# Mutating a nanobody against Cas2

The target is the CRISPR-associated protein Cas2 from unclassified Gammaproteobacteria.

Target sequence: MKYAVVINLDYSSHPQALLGRLWQDIKHGMEEAGFARDGRCFTIQLPREQACALARSVMEQLAAQSEYHAHHIHSYLKDFYGYDVSATTNLLVAPLDGIVVRQERED

Starting nanobody, numbered sequentially along the chain: QVQLQESGGGLVQPGGSLTLSCAASGYISRFRIMGWFRQAPGKENEGVAAIFAALDLITYADSVKGRFTISRDNAKDTVYLRMNSLKPEDTAIYYCASFNVREAYSGDIKYWGQGTQVTVSS

This is the structural model for those sequences.
């Protein structure tokens, strides 16, 4: 199961230097937690509840840093939402039998 | 870089118990999954148990549920596997590993211990 989390910062309302630093920290934290990044979209092979909890945990850890307080970090966000990508269609691939999603997670 | 060291393996009779330990040489992020894997002679490596602190999630292989217990002491950066009711089919080299979800999915787990032998024999 694959889930996506989109994070957009509110560049219209806040200093560019601070948002630049925040964005770098968000990228690093999300990638450290195991998300793959494509621009503002972070994907992970987890169900919705677990993916959302993990993304929130990354933001909570960032908010604990002295430069970012919990209430301040959310004020910098334009978007912080998720969606289920498990039913997406790859339009670069012709309709074919036997499309298989590989899962190698070990528990 | 973090190093993992297993201990606690040995020879035990069927029905016996052992506790394995995995000590990390440095900080292990709560975003890393800590897991136990085992490899019996001539068999593929298989996951046994895992603990994911960031999600408060613990998982077990079906073959060990109810017999094995994983736990993590975050203050000591140590993970334990308590093994009860051991069977001959539990005989294997047991490895500790540290990974995130993407590493598990890709099969590219990079942080492994050296292994500790568990032998269940009469």
């Amino acid at each position: 199961m694959k889930y996506a989390v989109v994070i957009n910062l509110d560049y219209s309302s806040h200093p560019q230097a601070l948002l630049g630093r925040l964005w770098q920290d968000i990228k690093h934290g999300m990638e450290e937690a195991g998300f793959a990044r494509d621009g503002r979209c972070f994907t992970i092979q987890l169900p919705r509840e677990q993916a959302c909890a993990l993304a929130r945990s990354v933001m909570e850890q960032l908010a604990a840093q002295s430069e970012y307080h919990a209430h301040h970090i959310h004020s910098y966000l334009k978007d912080f939402y998720g969606y289920d990508v498990s039913a997406t269609t790859n339009l670069l691939v012709a309709p074919l039998d036997g499309i298989v999603v590989r899962q190698e997670r070990e528990d | 870089q973090v190093q993992l060291q297993e201990s606690g393996g040995g020879l035990v009779q069927p029905g016996g118990s052992l506790t394995l330990s995995c000590a990390a040489s440095g900080y292990i992020s709560r975003f890393r999954i800590m897991g136990w894997f085992r490899q019996a002679p001539g068999k593929e490596n298989e996951g046994v148990a895992a603990i994911f602190a960031a999600l408060d999630l613990i998982t077990y292989a079906d073959s060990v549920k109810g017999r094995f217990t994983i736990s993590r002491d975050n203050a000591k950066d140590t993970v334990y596997l308590r093994m009860n009711s051991l069977k001959p089919e539990d005989t294997a080299i047991y490895y500790c590993a540290s990974f995130n979800v993407r590493e598990a999915y890709s099969g590219d787990i990079k942080y492994w211990g050296q292994g500790t032998q568990v032998t269940v024999s009469s």

Every structure and effect on binding described here is a computed prediction, and none was measured.

## Round 1: F31W + L57Y

This pair ranked far worse than the starting design, which remained the running best. The nanobody's Phe31, in CDR1, had rested against Cas2's helical residues Ala33, Leu54, Ser57, Val58 and Gln61, while Leu57 in CDR2 only grazed Cas2's Gln50. The mutant could not be placed reliably. Tryptophan may have been too bulky at 31, but the tyrosine could also have been responsible.

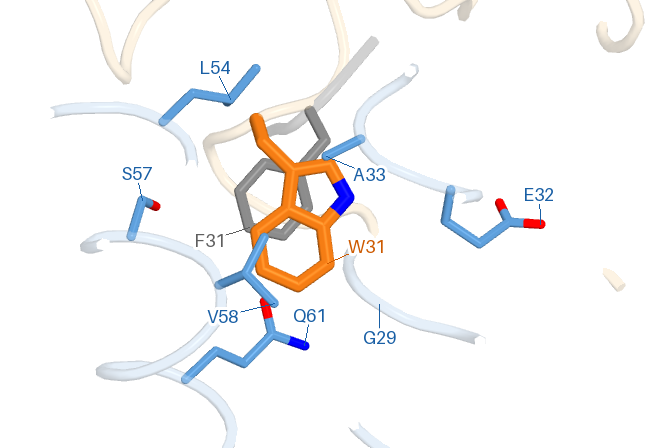
F31W near Cas2's Ala33, Leu54, Val58 and Gln61, with the old side chain gray, the new one orange and target residues blue. In every panel, a dashed line is a polar contact in that particular model; the text follows the consensus of the predictions, so the two can differ.

## Round 2: R102G + S106A

These CDR3 mutations left the ranking about level and were not kept. Glycine at 102 retained only a trace of arginine's contact with Cas2's Gly34, and neither residue at 106 engaged the target. The long, charged arginine seemed to contribute little.

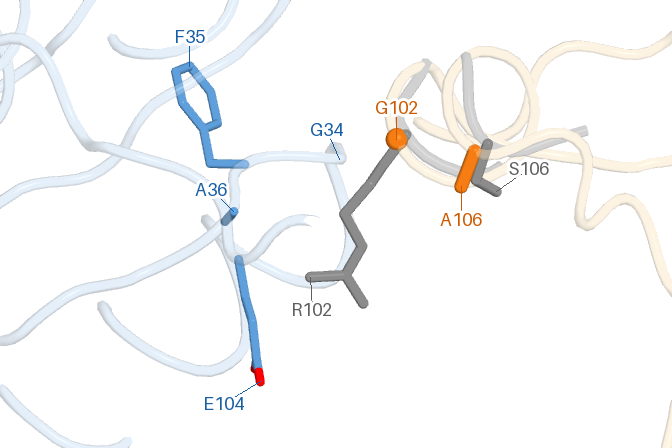
R102G + S106A with Cas2's Gly34, Phe35 and Ala36.

## Round 3: T59S + V101I + Y105W

The trio was expected to hurt and was dropped. The nanobody's Ile101 met Cas2's Ile44 and Leu46 just as valine had, Trp105 took over tyrosine's contact with Cas2's Gln45, and position 59 stayed off the target. These unchanged contacts did not explain the decline.

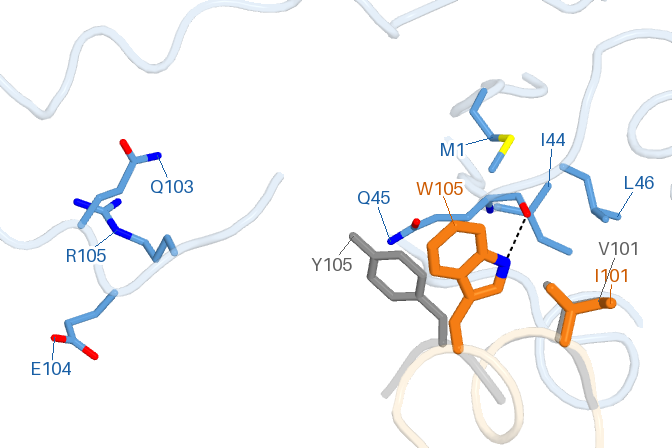
V101I + Y105W with Cas2's Ile44, Gln45 and Leu46.

## Round 4: S29H + N100Y

With these mutations the design ranked far worse, so the start stayed in place. The nanobody's Ser29 had only brushed Cas2's Glu32, but Asn100 in CDR3 had hydrogen-bonded to that residue's backbone and touched Gly34. No dependable complex emerged. Perhaps a large ring could not fit where the compact amide had reached the backbone.

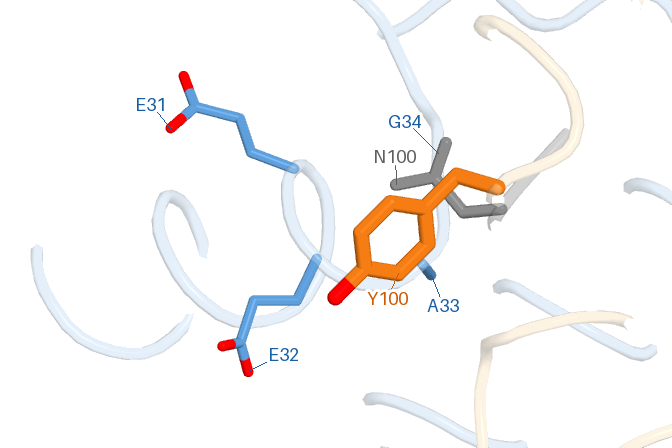
N100Y beside Cas2's Glu31, Glu32, Ala33 and Gly34.

## Round 5: A104R + Y105F

The ranking hardly moved, and neither mutation was carried forward. The nanobody's position 104 stayed clear of the target, and Phe105 lay against Cas2's Gln45 as tyrosine had, suggesting that the hydroxyl was dispensable.

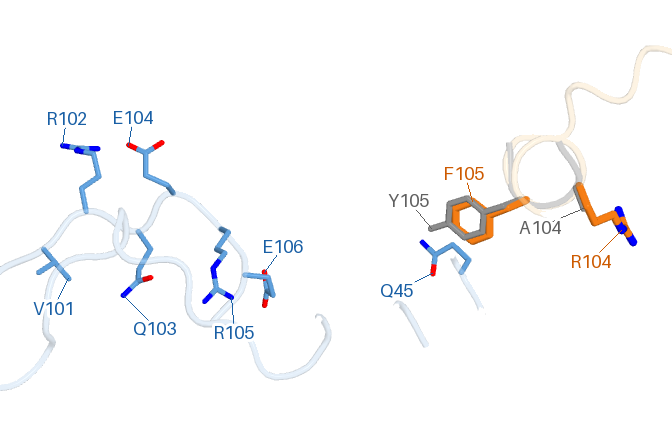
A104R + Y105F with Cas2's Gln45 and residues Val101 to Glu106.

## Round 6: S29R + T59L

This pair ranked better and became the running best. The nanobody's Arg29 reached Cas2's Gln61, whereas serine had skimmed Glu32. Position 59 still made no lasting contact.

The whole pose also shifted. The nanobody's Arg32 gained a salt bridge and a backbone hydrogen bond with Cas2's Glu32, which Phe31 now touched too. In exchange, Arg30 lost its hydrogen bond to the target's Ser57, Phe31 left Leu54, and Val101 left Leu46. The new charge pairing plausibly outweighed those losses, though neither mutation could be credited alone.

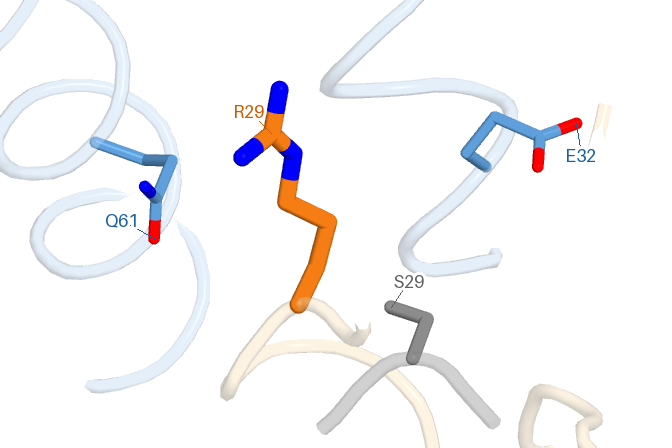
S29R with Cas2's Glu32 and Gln61.

## Round 7: F31L + R102S

The combination was expected to hurt, and the running best stood. The nanobody's Leu31 kept most of phenylalanine's partners but missed Cas2's Glu32, and Ser102 scarcely reached Gly34. Elsewhere, contacts with the target's Leu46 and Gln45 returned, but Arg29 left Gln61 and the salt bridge from the nanobody's Lys110 to Glu32 broke. Since losing Arg102 had been tolerated in round 2, the missing ring was the likelier cause.

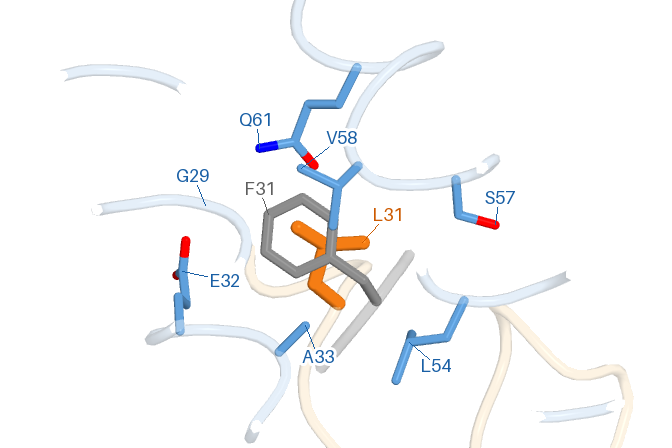
F31L among Cas2's Glu32, Ala33, Ser57, Val58 and Gln61.

## Round 8: R30K + F52W

These mutations were expected to help, and both entered the running best. The nanobody's Lys30, like arginine before it, only grazed Cas2's Ser57 and Gln61. In CDR2, Phe52 had touched the target's Leu54, and Trp52 spanned both that helical leucine and Leu46 on a nearby loop. Covering more hydrophobic surface was a plausible source of the gain.

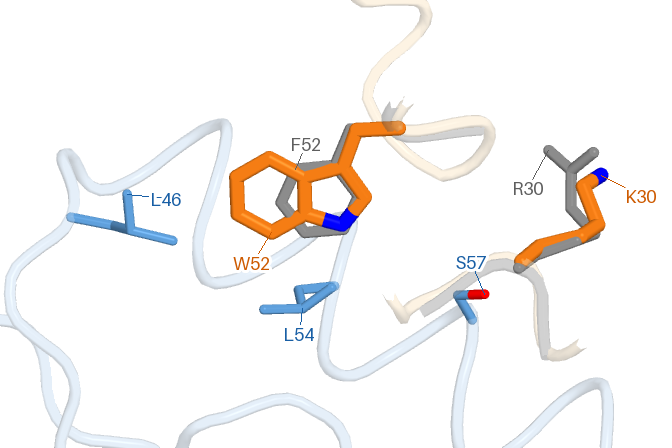
R30K + F52W with Cas2's Leu46, Leu54 and Ser57.

## Round 9: W52M + L57Y

The result ranked far worse and was discarded. The nanobody's Met52 held on to Cas2's Leu54 but lost Leu46, Tyr57 gave up leucine's faint contact with Gln50, and the Lys110 salt bridge disappeared. A thin, flexible chain may have been a poor substitute for the broad ring, although L57Y had also been part of round 1's steep drop.

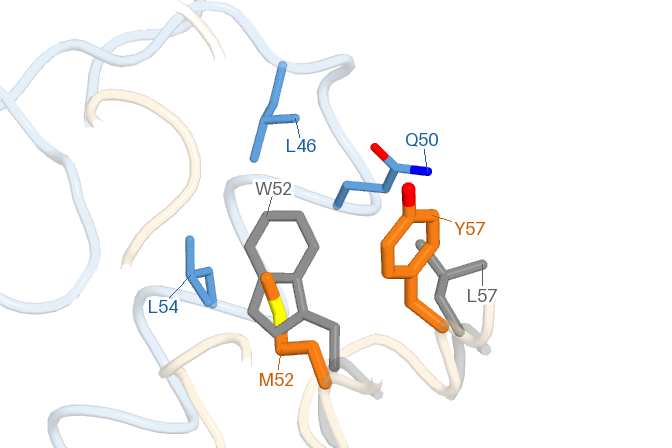
W52M + L57Y with Cas2's Leu46, Gln50 and Leu54.

## Round 10: F31N + W52L

This pair ranked worse, leaving the running best unchanged. Of phenylalanine's partners on Cas2, the nanobody's Asn31 kept only Ala33. Leu52 reached neither target leucine, and Val101 slipped off the target's Ile44. The smaller side chains apparently left hydrophobic surface uncovered.

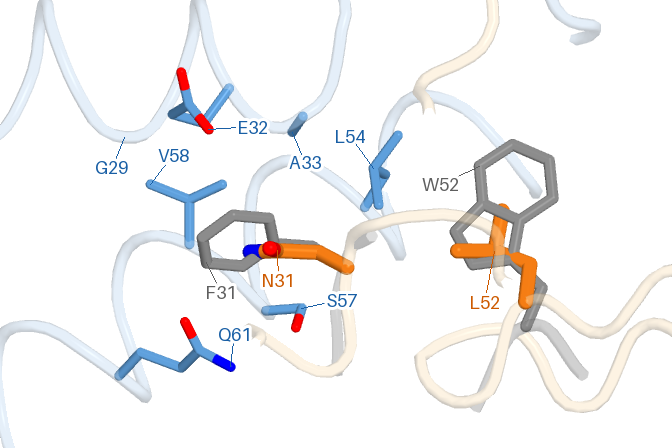
F31N + W52L with Cas2's Ala33, Leu54, Val58 and Gln61.

## Round 11: R32W + L55D + R102K

These mutations were expected to hurt badly and were set aside. The model found no trustworthy way to dock the mutant. Tryptophan could not reproduce the salt bridge between the nanobody's Arg32 and Cas2's Glu32, and aspartate brought a charge to where Leu55 in CDR2 had leaned on the target's Gln50 and Ala53. Either seemed a likelier culprit than the conservative swap at 102, next to Cas2's Gly34.

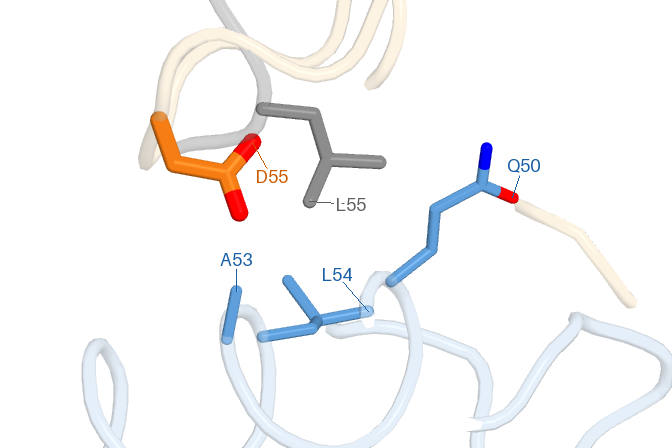
L55D beside Cas2's Gln50, Ala53 and Leu54.

## Round 12: Y27W + R29S + Y105M

The new design ranked better and took over as the running best. In CDR1, Tyr27 had merely brushed Cas2's Gln61, but Trp27 lay across Gly29, Gln61, Leu62 and Gln65. Glycine's lack of a side chain may have left room for the wide ring against the helix.

Restoring the nanobody's Ser29 removed a faint contact with Gln61, and position 105 was off the target before and after. The nanobody's Ile28 gained contact with Cas2's Glu32, Lys30 settled against Gln61, and Phe31 traded Glu32 for Gly29. Trp27 was the most plausible driver, though it was not tested alone.

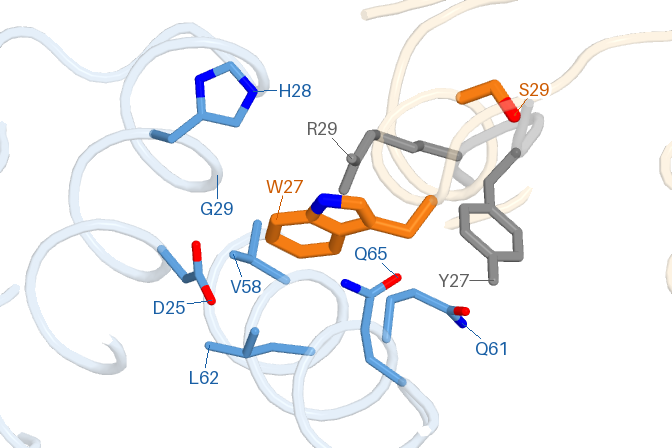
Y27W + R29S with Cas2's Gly29, Gln61, Leu62 and Gln65.

## Round 13: W27Y + K30R + N100T

This set ranked far worse and was not adopted. The nanobody's Tyr27 held none of tryptophan's contacts, and Thr100 kept Cas2's Gly34 but lost Ala33 and the hydrogen bond to the Glu32 backbone. The nanobody's Arg32 lost its backbone bond as well, while Ile28 and Phe31 each shed a contact. Arg30 swapped the target's Gln61 for a hydrogen bond to Ser57, apparently too little to compensate.

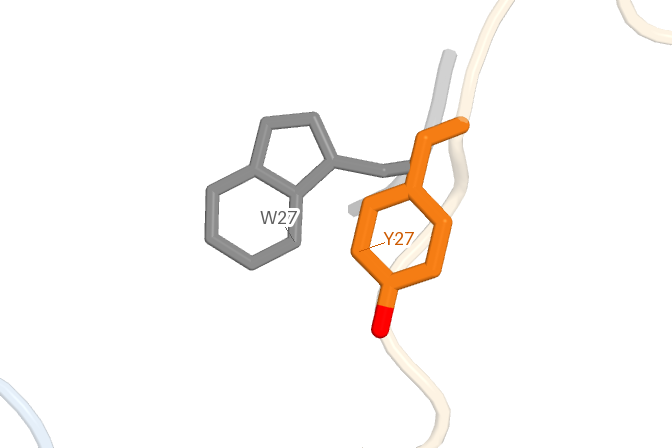
W27Y, with the old binder laid onto the new pose and no target residue close enough to draw.

## Round 14: K30R + F31L + R32G

A large drop in ranking followed, so the running best held. The nanobody's Arg30 lost Cas2's Gln61, and Leu31 lost Gly29. Gly32 formed neither of arginine's bonds to the target's Glu32, which also lost a hydrogen bond from the nanobody's Tyr111. Unravelling this polar cluster probably accounted for much of the damage.

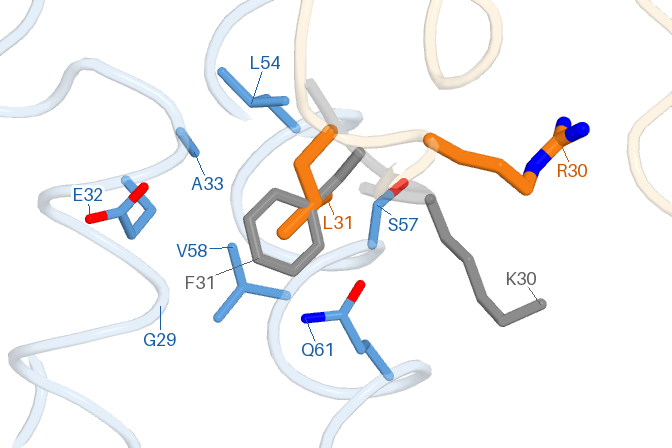
K30R + F31L with Cas2's Gly29, Glu32, Ala33 and Gln61.

## Round 15: W27T + L55T + L57N

The three mutations were expected to hurt severely and were dropped. No credible pose remained to inspect. Small polar residues had replaced the nanobody's Trp27, Leu55 (which had covered Cas2's Gln50, Ala53 and Leu54) and the marginal Leu57, presumably weakening hydrophobic contact in both CDR1 and CDR2.

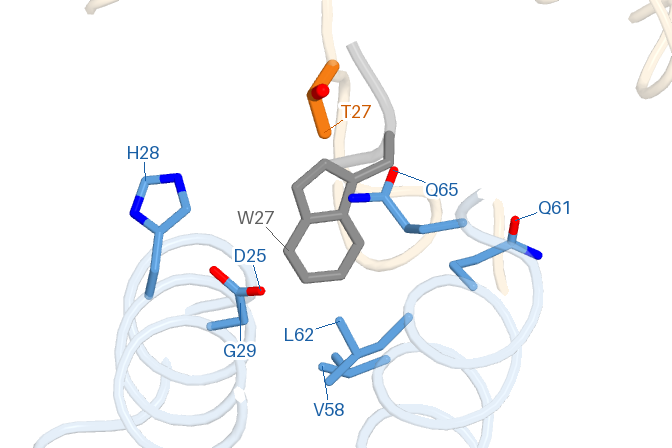
W27T laid onto the earlier design's pose, with Cas2's Gly29, Gln61, Leu62 and Gln65.

## Round 16: W27Y + K30R + F31L

This variant ranked worse and was not kept. The nanobody's Leu31 preserved all of phenylalanine's partners, but Tyr27 and Arg30 only skimmed Cas2's Gln61. Ile28 left the target's Glu32, Val101 left Ile44, and Arg32 lost its backbone bond. New hydrogen bonds to Cas2's Gln61 and the Glu31 backbone, plus a contact with Ala36, did not appear to make up for this.

Both this variant and round 14's carried K30R + F31L. This one kept Arg32 and fell less far, hinting at that residue's importance.

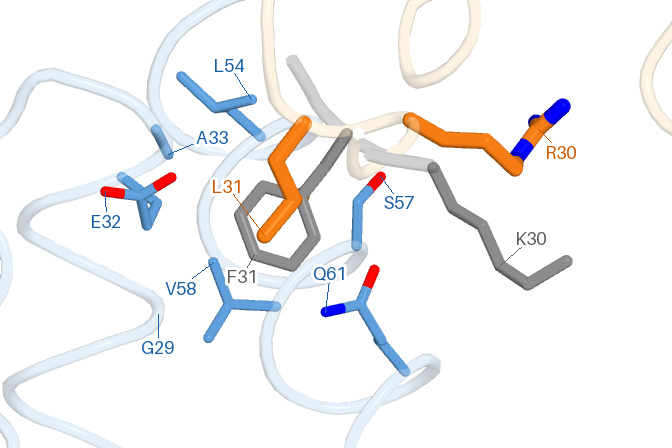
K30R + F31L with Cas2's Gly29, Ala33, Val58 and Gln61.

## The final design

The round 12 design was the best overall, ranking far better than the start with a confidently predicted interface. It carried Y27W + R30K + F52W + T59L + Y105M.

Final sequence: QVQLQESGGGLVQPGGSLTLSCAASGWISKFRIMGWFRQAPGKENEGVAAIWAALDLILYADSVKGRFTISRDNAKDTVYLRMNSLKPEDTAIYYCASFNVREAMSGDIKYWGQGTQVTVSS

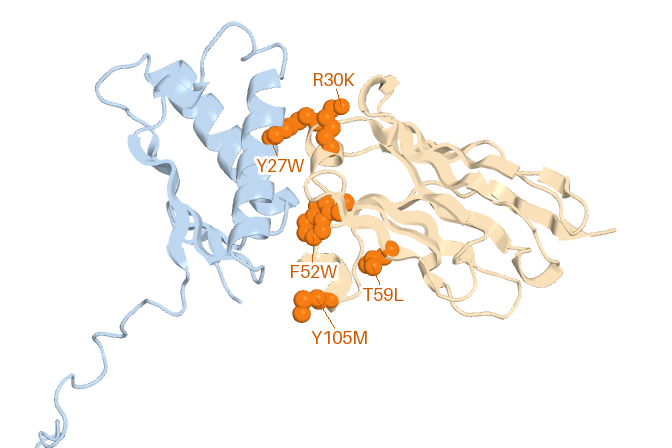
The final complex, with Cas2 pale blue, the nanobody pale orange and side chains that differ from the start as orange spheres.

## What Cas2 wants from a binder

The predictions favored broad aromatic side chains against Cas2's helices: the nanobody's Trp27 over the target's Gly29, Gln61, Leu62 and Gln65, Phe31 against Ala33 and Val58, and Trp52 across Leu46 and Leu54. The nanobody's Leu55 and Val101 added hydrophobic contacts at the target's Ala53 and Ile44.

Cas2's Glu32 was the polar anchor. The favored design met its charge with Arg32 and Lys110, hydrogen-bonded to it through Tyr111, and bound its backbone with Arg32 and Asn100. Nanobody positions 102, 104 and 106 looked more forgiving.

The predictions argued against shrinking the aromatics, making position 55 polar, or replacing Arg32 or Asn100. Extra bulk was no general remedy, since designs with Trp31, Tyr57 or Tyr100 ranked far worse. Because mutations always came in groups, each single-position preference remains an inference.